# Mutating a minibinder against ribose-5-phosphate isomerase A

The target was ribose-5-phosphate isomerase A from *Acinetobacter baumannii*.

Target sequence: MSLYATQDEKKQAAAKAALKHLPKGGILGVGTGSTVNFLIDLLPELQLEAAVASSQATADRLKKLGIEVVDMNHVVSLDAYVDGADEIDRHMHMIKGGGAALTREKIVASIAKKFVCIVDDSKWVDQLGRDFPLPVEVIPMARSAVARKLVSLGGDPVYREGVVTDNGNVILDVFNLNILNAIDLEKTINNIPGVVTNGIFALNPATIAIVATNDGIEERTAQ

Starting binder: MKEKLEYYLKKHEAFRDKVVSGEINDIEELRKGAREMKREMLALAVPADTEDEFYLQFRYLAKIFRARGEVKDVLKKKRKAAGLPDEDD

The two are predicted to dock like this:
Amino acid sequence: MSLYATQDEKKQAAAKAALKHLPKGGILGVGTGSTVNFLIDLLPELQLEAAVASSQATADRLKKLGIEVVDMNHVVSLDAYVDGADEIDRHMHMIKGGGAALTREKIVASIAKKFVCIVDDSKWVDQLGRDFPLPVEVIPMARSAVARKLVSLGGDPVYREGVVTDNGNVILDVFNLNILNAIDLEKTINNIPGVVTNGIFALNPATIAIVATNDGIEERTAQ
Amino acid sequence: MKEKLEYYLKKHEAFRDKVVSGEINDIEELRKGAREMKREMLALAVPADTEDEFYLQFRYLAKIFRARGEVKDVLKKKRKAAGLPDEDD
């Protein structure tokens, strides 16, 4: 019997448990997605000076709560970045990009001193890419060329129809990719001409994962 | 959508099980099956109406593509044993 009746309750519990790991005051980097949306509703408690958003959707939600959203070009560093993930493993490596915000998520995370990942336990995996595809953001003219390169790496890329990112780009979702060395693969895919970024977050892993399980909240760090 | 995803998952896992067990062991039959699985998987990758349907679809497709990957592994081994070249499946 789960302590939580729904997945939304798990997401809300993880979001609430994350607050103690975030700075009070200052500028917070804020991710994108349904779990993050529960956290955003709680952010007024932190009395933030401002936030840097990873998507237009996040920016709009923050503004509705009266939280100032600032241009990242005016921010040198962030004490924390908070976001969910599509998958996270024992190394704190993640797959992100189900919501098509991966590029800005990775950019904002890159200037943060710590990355607080909030997930329900369905996102915890032994190996990345087995239960969810790897999203890759691609400049539209390079879609076919990048797809052929992804096939040569052993993956099955599928074009995500109906989606254009905040940056004007498209997404290829790469199924059945054998991710044995996440750091090396993140670098390799990023070097393909036409790739903007990919959904592997291993070069900048999570610092801590707040995981909502059937038995409550667990805080996990890299093994 | 869920009923359709479940039907194809069961279908493709059943084929994978016959391949892994050796019940289906002919190289040409394996090749045709792997290509049919790919065609059917791509037809299932249609835009979802909601976020929940999107994630459900992707989790099922991940399982289906994994079953196909196991068939491709068997096919590769059988080609090597027969002295045949690798092929893109």
């Amino acid at each position: 019997m789960s302590l939580y009746a729904t997945q939304d309750e798990k997401k809300q519990a993880a979001a609430k448990a994350a607050l103690k790991h975030l700075p009070k005051g200052g500028i917070l980097g804020v991710g994108t997605g349904s779990t993050v949306n529960f956290l955003i509703d709680l952010l007024p408690e932190l009395q933030l000076e401002a936030a840097v958003a990873s998507s237009q959707a996040t920016a709009d939600r923050l503004k509705k709560l009266g939280i100032e959203v600032v241009d990242m070009n005016h921010v040198v560093s962030l004490d924390a970045y908070v976001d969910g993930a599509d998958e996270i493993d024992r190394h704190m490596h993640m797959i992100k990009g189900g919501g098509a915000a991966l590029t800005r998520e990775k950019i904002v995370a890159s200037i943060a001193k710590k990355f607080v990942c909030i997930v329900d336990d369905s996102k915890w995996v032994d190996q990345l890419g087995r239960d969810f595809p790897l999203p890759v953001e691609v400049i539209p003219m390079a879609r076919s060329a990048v797809a052929r390169k992804l096939v040569s790496l052993g993956g099955d890329p599928v074009y995500r129809e109906g989606v254009v990112t905040d940056n004007g780009n498209v997404i290829l979702d790469v199924f059945n990719l054998n991710i044995l060395n996440a750091i090396d693969l993140e670098k390799t895919i990023n070097n393909i001409p036409g790739v903007v970024t990919n959904g592997i977050f291993a070069l900048n892993p999570a610092t801590i994962a707040i995981v909502a399980t059937n038995d409550g909240i667990e805080e996990r760090t890299a093994q | 959508m869920k009923e359709k995803l479940e039907y194809y998952l069961k279908k493709h896992e059943a084929f994978r099980d016959k391949v892994v067990s050796g019940e289906i062991n002919d190289i040409e039959e394996l090749r045709k099956g792997a290509r049919e699985m790919k065609r059917e998987m791509l037809a299932l990758a249609v835009p979802a109406d909601t976020e929940d349907e999107f994630y459900l679809q992707f989790r099922y497709l991940a399982k289906i593509f994994r079953a196909r990957g196991e068939v491709k592994d068997v096919l590769k081994k059988k080609r090597k044993a027969a002295g045949l070249p690798d092929e893109d499946d």

All structures and binding outcomes described here were computed, and none was measured.

## 1. Phe54Ala + Phe58Gln

On the binder's third helix, Phe54 rested against target Gly98 and Arg160, and Phe58 against target Phe132, Pro133, Asp173 and Phe175. The variant was predicted to bind better and became the current lead.

Ala54 made no lasting contact, while Gln58 stayed against target Phe132 and Pro133 and hydrogen-bonded to Asp173. Binder Glu51 gained contacts with target Gly33 and Ser34, although binder Tyr55 lost its hydrogen bond to target Asp86. An amide probably suits a neighboring carboxylate better than a phenyl ring does, but neither mutation was tested alone.

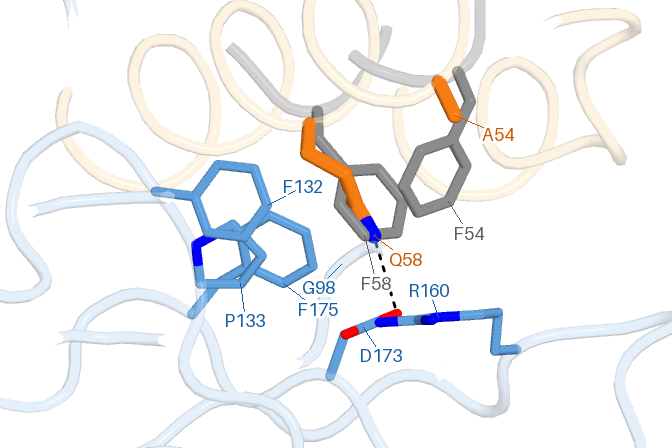
Phe54Ala + Phe58Gln, with old side chains gray, new ones orange, and target residues, including Phe132, Arg160 and Asp173, blue. Throughout, dashed lines are the polar contacts of just the one model drawn; a bond that most other predictions lack is treated as absent in the text.

## 2. Glu51Ser + Arg59Ser

In helix 3, Glu51 touched target Gly33 and hydrogen-bonded to Ser34, while binder Arg59 grazed target Ser122, Asp131 and Phe132. The result was a predicted loss.

Ser51 scarcely reached target Ser34, which bonded to binder Asp52 instead, and Ser59 made only marginal contact. Serine may be too short to replace the glutamate, though removing the arginine could also have mattered.

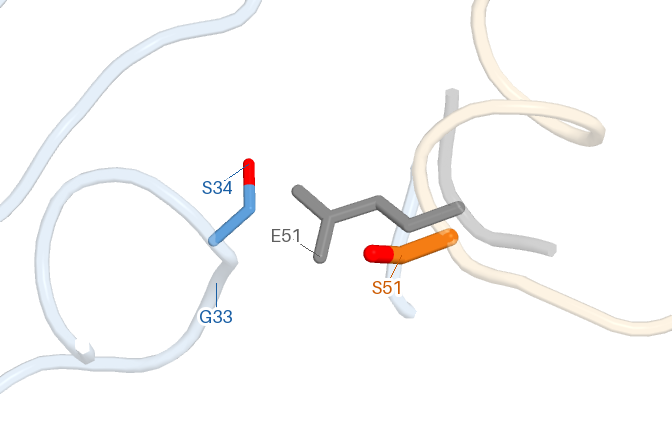
Glu51Ser beside target Gly33 and Ser34.

## 3. Tyr55Val + Phe65Tyr

Along helix 3, Tyr55 lay against target Asp86, Lys123 and Phe132, and Phe65 against target Asp156, Val158 and Phe175. The mutations were predicted to destabilize the complex greatly.

Val55 kept target Phe132 but exchanged its other partners for Gly98, and Tyr65 lost target Val158. Valine probably could not span the surface that a ring had covered, and the new hydroxyl at position 65 may have added to the cost.

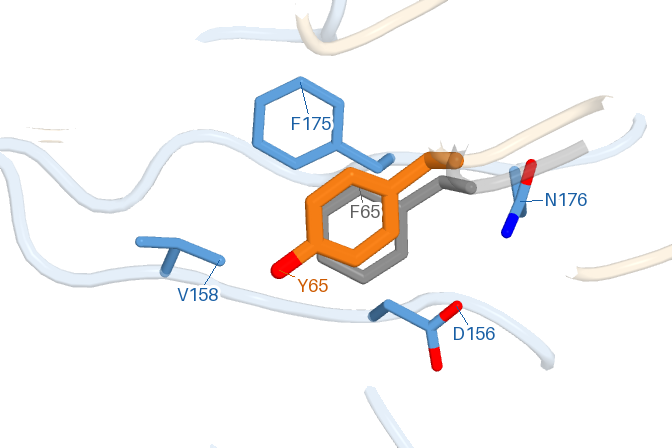
Phe65Tyr with target Asp156, Val158, Phe175 and Asn176.

## 4. Arg59Glu + Leu61Asn

Binder Arg59 sat near target Asp131, and Leu61, on the same helix, touched target Phe175. This variant was predicted to bind far worse.

It could not be placed reliably on the target, so its contacts were uncertain. Plausibly, glutamate was repelled by the aspartate, and polar asparagine made a poor partner for the aromatic ring.

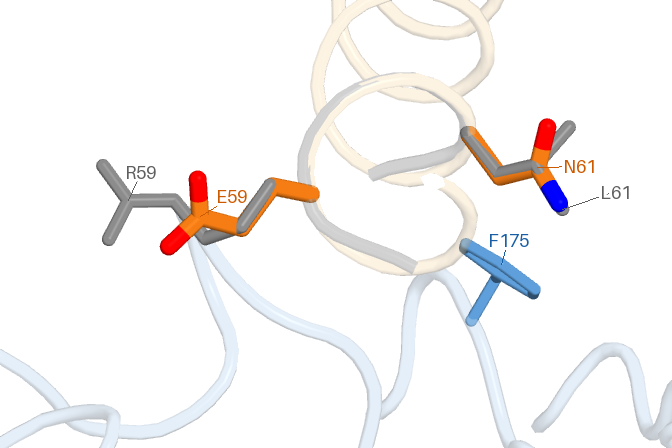
Arg59Glu + Leu61Asn near target Phe175, with the old binder superimposed on the new pose.

## 5. Phe65Tyr + Leu84Gly

Binder Phe65 covered target Asp156, Val158 and Phe175, and its backbone hydrogen-bonded to target Asn176. Leu84, in the binder's tail, had no steady partner. Weaker binding was predicted.

Tyr65 kept the packing but lost the hydrogen bond, and binder Leu42 parted from target Val158. Both variants with Tyr65 fared worse, suggesting that the hydroxyl fits poorly, although each carried a second mutation.

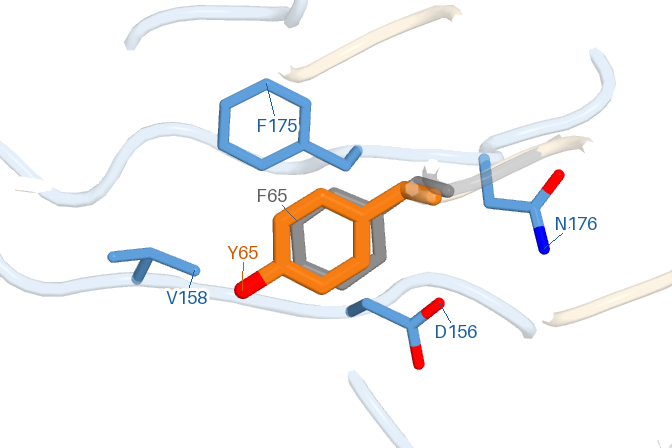
Phe65Tyr among target Asp156, Val158, Phe175 and Asn176.

## 6. Tyr55Glu + Arg59His + Arg66Gly

Binder Tyr55 and, more loosely, Arg59 bordered target Phe132. Further along helix 3, Arg66 formed a salt bridge with target Asp131 and bonded to the backbone of target Arg130. The predicted loss was large.

No trustworthy binding arrangement emerged. Removing a ring and two positive charges while adding an acid probably suited this aspartate-bearing surface badly.

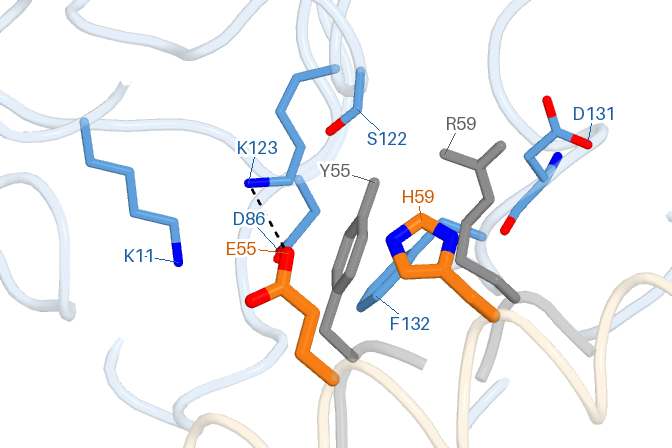
Tyr55Glu + Arg59His with target Asp86, Lys123, Asp131 and Phe132.

## 7. Pro47Tyr + Gln58Tyr + Arg59Tyr

Pro47, in the loop before helix 3, touched target Glu161. Binder Gln58 bonded to target Asp173, and Arg59 skirted target Phe132. The variant was predicted to bind much more weakly.

Its position on the target was uncertain. Adjacent tyrosines may have crowded the center of the interface, but no dependable contacts showed this.

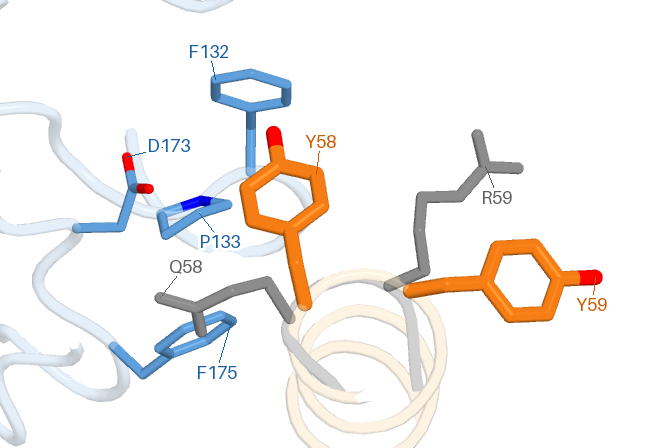
Gln58Tyr + Arg59Tyr near target Phe132, Pro133, Asp173 and Phe175, with the old binder overlaid on the new pose.

## 8. Ala43Pro + Gly69Leu

Ala43 in helix 2 had no steady target contact, and Gly69 in helix 3 only brushed target Asn176. A slight predicted gain made this variant the current lead.

Leu69 settled against target Asn176, Pro43 found no partner, and binder Leu42 loosened from target Val158. Leucine offers more surface and favors a helix more than glycine does, which could explain the gain, though its effect was not separated from the proline's.

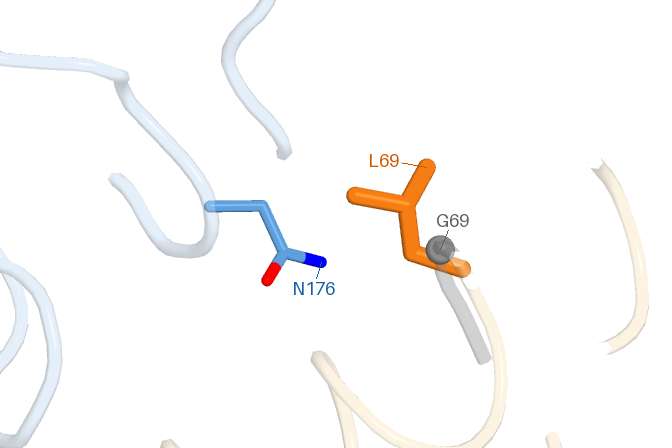
Gly69Leu beside target Asn176.

## 9. Lys4Leu + Arg39Lys + Gln58Lys

Lys4 and Arg39, in helices 1 and 2, lay outside the interface, whereas binder Gln58 met target Phe132, Pro133 and Asp173. Predicted binding was essentially unchanged.

Lys58 retained the packing against target Phe132 and Pro133, but lost the hydrogen bond and approached the positive target Arg160. That hydrogen bond therefore seemed dispensable.

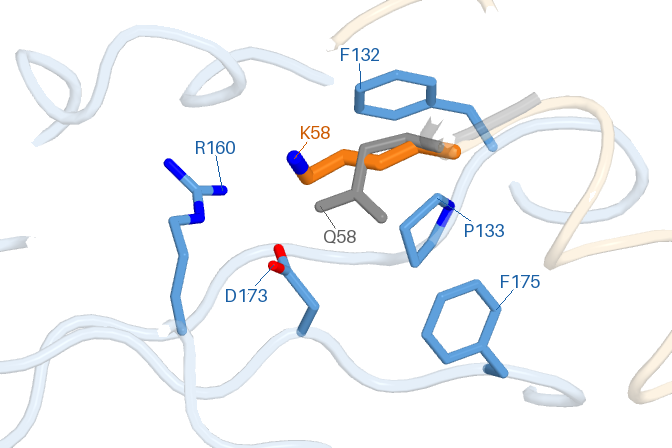
Gln58Lys with target Phe132, Pro133, Arg160 and Asp173.

## 10. Arg59Ile + Ala62Gln

In the current lead, Arg59 leaned on target Asp131 and Phe132 and bonded to the backbones of target Ser122 and Asp131. Ala62, a helical turn away, nestled against target Asp131 and Phe175. The pair was predicted to destabilize the complex severely.

The binder had no reliable placement. Isoleucine cannot supply arginine's side-chain hydrogen bonds, and glutamine may have overfilled a space suited to a methyl group.

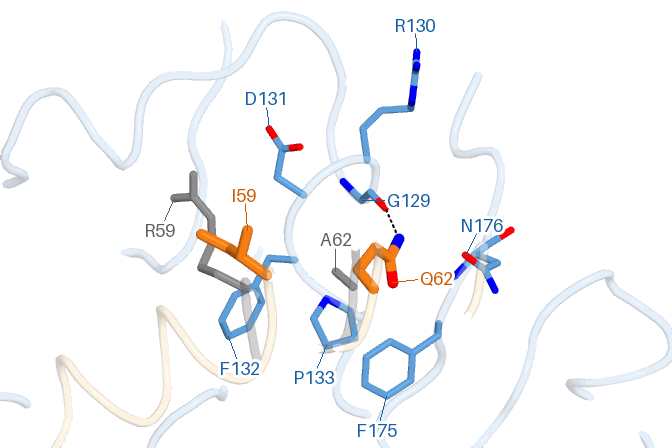
Arg59Ile + Ala62Gln with target Asp131, Phe132 and Phe175.

## 11. Glu13Arg + Gly33Ala + Lys77Glu

These binder residues, one in each helix, made no steady contact with the target. The variant was predicted to bind about as well as the current lead.

The replacements also stayed clear of the target, which probably explains the neutral result despite small contact shifts elsewhere.

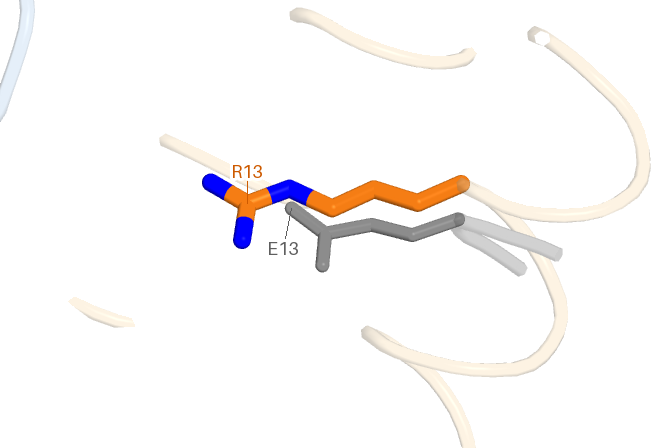
Glu13Arg, with no target residue close enough to draw.

## 12. Leu42Tyr + Pro47Arg

Leu42 in helix 2 just reached target Val158, and loop residue Pro47 touched target Glu161. Neither a gain nor a loss was predicted.

Tyr42 made fuller contact with target Val158, while Arg47 met target Gly162 and Val163, bonding to the glycine's backbone. Binder Arg59, however, lost target Phe132. This edge of the interface seemed to tolerate change without rewarding extra contact.

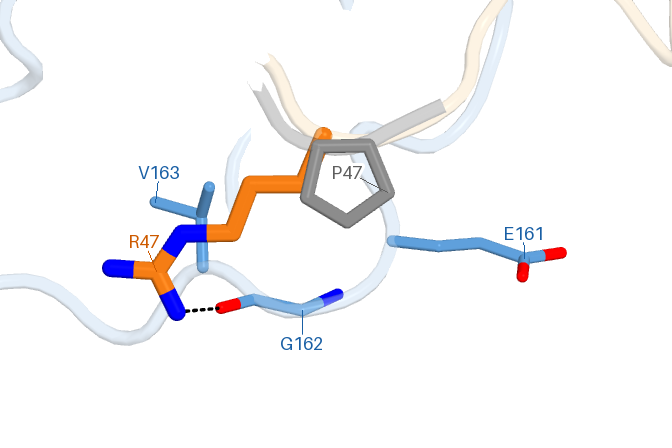
Pro47Arg beside target Glu161, Gly162 and Val163.

## 13. Gln58Leu + Ala62Gln

Binder Gln58 hydrogen-bonded to target Asp173, and Ala62 fitted against target Asp131 and Phe175. Far weaker binding was predicted.

Leu58 placed a nonpolar group against target Asp173, while Gln62 gained bonds to the backbones of target Gly129 and Asn176. The contacts alone did not explain so large a loss. Burying the carboxylate without a partner may have been costly, and the poor showing of both Gln62 variants suggested crowding.

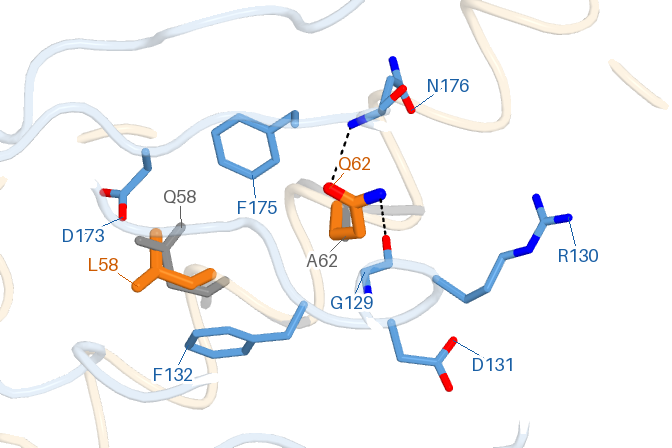
Gln58Leu + Ala62Gln with target Gly129, Asp131, Asp173, Phe175 and Asn176.

## 14. Glu51Thr + Tyr55His

Binder Glu51 engaged target Gly33 and Ser34, while Tyr55 spanned target Asp86, Lys123 and Phe132. The variant was predicted to bind much worse.

Thr51 lost touch with the target, and His55 met only target Gly98 and Phe132, as valine had. Binder Asp52 also lost its salt bridge to target Lys11. The shorter side chains probably weakened the anchoring of this end of helix 3.

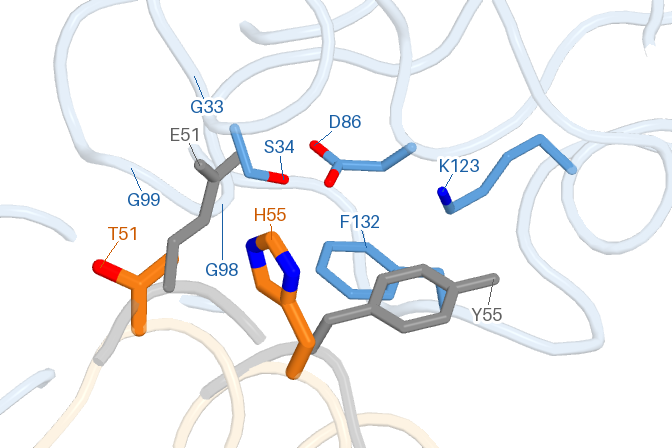
Glu51Thr + Tyr55His with target Ser34, Asp86, Gly98, Lys123 and Phe132.

## 15. Gly33Ala + Arg39Lys + Lys76Arg

Binder Gly33 and Arg39 in helix 2, and Lys76 in helix 3, had no regular target partners. The predicted stability of the complex stayed about the same.

The new residues had none either, as might be expected of conservative changes outside the interface. Binder Leu42 regained target Val158 without evident benefit.

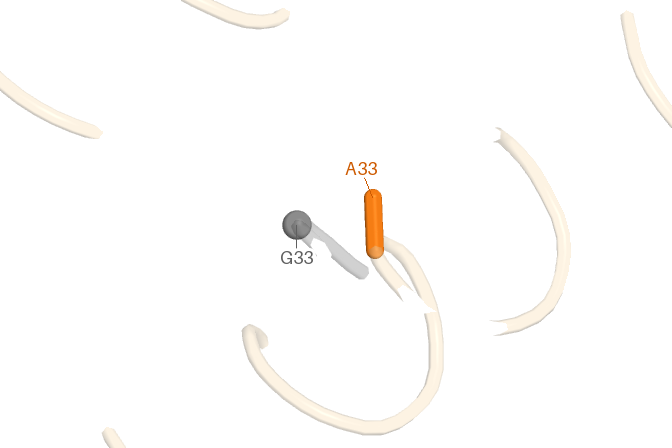
Binder Gly33Ala, with no target residue near enough to show.

## 16. Gln58Lys + Glu87Asp

Binder Gln58 contacted target Phe132, Pro133 and Asp173, while Glu87 in the tail made no lasting contact. The mutations were predicted to be neutral.

Lys58 again kept the packing without the hydrogen bond and lay near target Arg160. A flexible side chain with a polar tip appeared sufficient here.

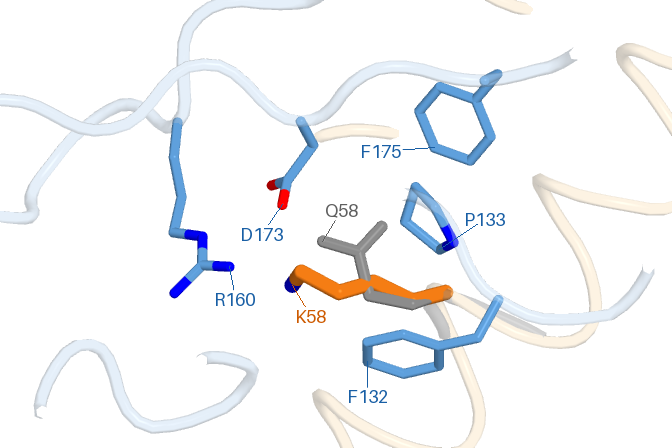
Gln58Lys among target Phe132, Pro133, Arg160 and Asp173.

## 17. Pro47Thr + Tyr55Leu + Leu69Tyr

Binder Pro47 touched target Glu161, Tyr55 lay across target Asp86, Lys123 and Phe132, and Leu69 met target Asn176. A large predicted loss followed.

The modelled complex was too uncertain to interpret. Every variant that replaced Tyr55 fared far worse, pointing to a need for tyrosine, although none changed it alone.

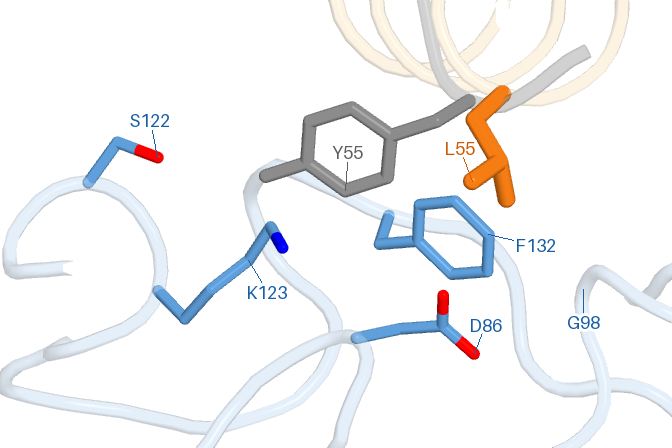
Tyr55Leu with target Asp86, Lys123 and Phe132.

## 18. Glu13Arg + Met41Ile + Lys77Glu

None of these binder residues, in helices 1, 2 and 3 respectively, steadily touched the target. The variant was predicted to bind more tightly and became the current lead.

The replacements remained outside the interface. Binder Lys72 gained a salt bridge to target Asp156, while binder Glu51, Tyr55 and Arg59 each lost some packing. Glu13Arg + Lys77Glu had been neutral alongside Gly33Ala, so Met41Ile was the likeliest contributor, perhaps by adjusting how the helices fitted together. The contacts did not settle the cause.

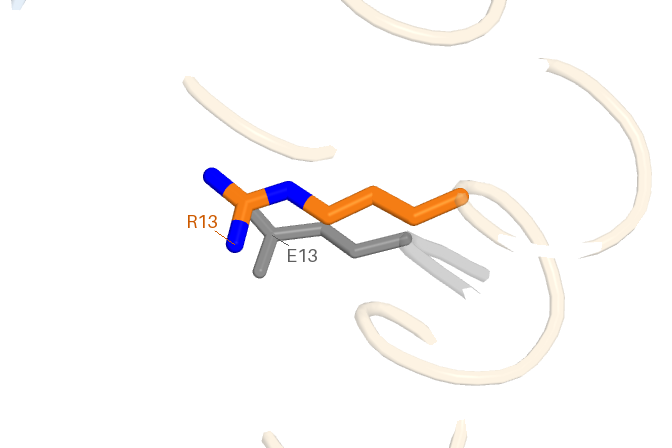
Glu13Arg, with no target residue within drawing range.

## 19. Ala62Tyr + Arg66Gly + Leu69Ser

On successive turns of helix 3, Ala62 met target Asp131 and Phe175, Arg66 bonded to the backbone of target Arg130, and Leu69 touched target Asn176. The mutations were predicted to destabilize the complex greatly.

No dependable pose was found. Tyrosine was probably too bulky for position 62, while glycine and serine removed contact surface and may have weakened the helix.

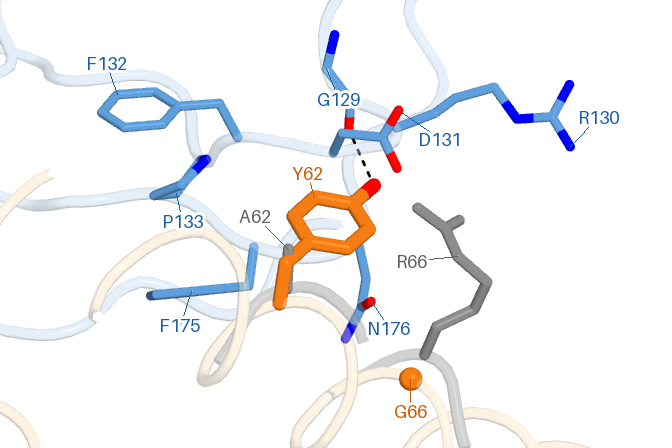
Ala62Tyr + Arg66Gly with target Arg130, Asp131, Phe175 and Asn176.

## What this target wants from a binder

The best design was variant 18, which carried Phe54Ala + Phe58Gln, Ala43Pro + Gly69Leu and Glu13Arg + Met41Ile + Lys77Glu. It was predicted to bind far better than the starting binder, through a confidently modelled interface.

Final binder: MKEKLEYYLKKHRAFRDKVVSGEINDIEELRKGAREMKREILPLAVPADTEDEAYLQQRYLAKIFRARLEVKDVLKEKRKAAGLPDEDD

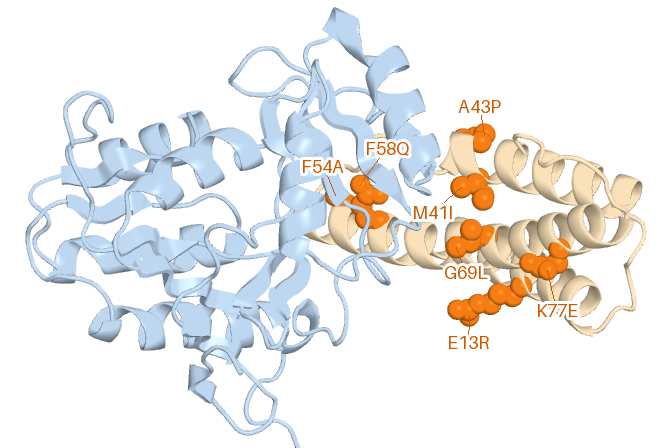
The final complex, with the target pale blue, the binder pale orange, and side chains that differ from the start as orange spheres.

The predictions favor an interface carried by binder helix 3, although the role of each position is inferred from combined mutations. At its center they favor Tyr55 against target Lys123 and Phe132, a flexible glutamine or lysine at 58 against target Phe132 and Pro133, and nonpolar Leu61, small Ala62 and aromatic Phe65 around target Phe175.

Around that center, they favor binder Glu51 reaching target Ser34, Asp52 pairing with target Lys11, and arginines at 59 and 66 along the target's Arg130–Asp131 loop. Binder Leu69 against target Asn176 and Lys72 beside target Asp156 complete the interface.

The predictions disfavor combinations that shorten binder Glu51, replace Tyr55 or either arginine, put leucine or tyrosine at 58, make 61 polar, enlarge 62 or add a hydroxyl at 65. Changes outside the interface were mostly neutral, but the predicted gain that accompanied Met41Ile suggests that the supporting helices also matter.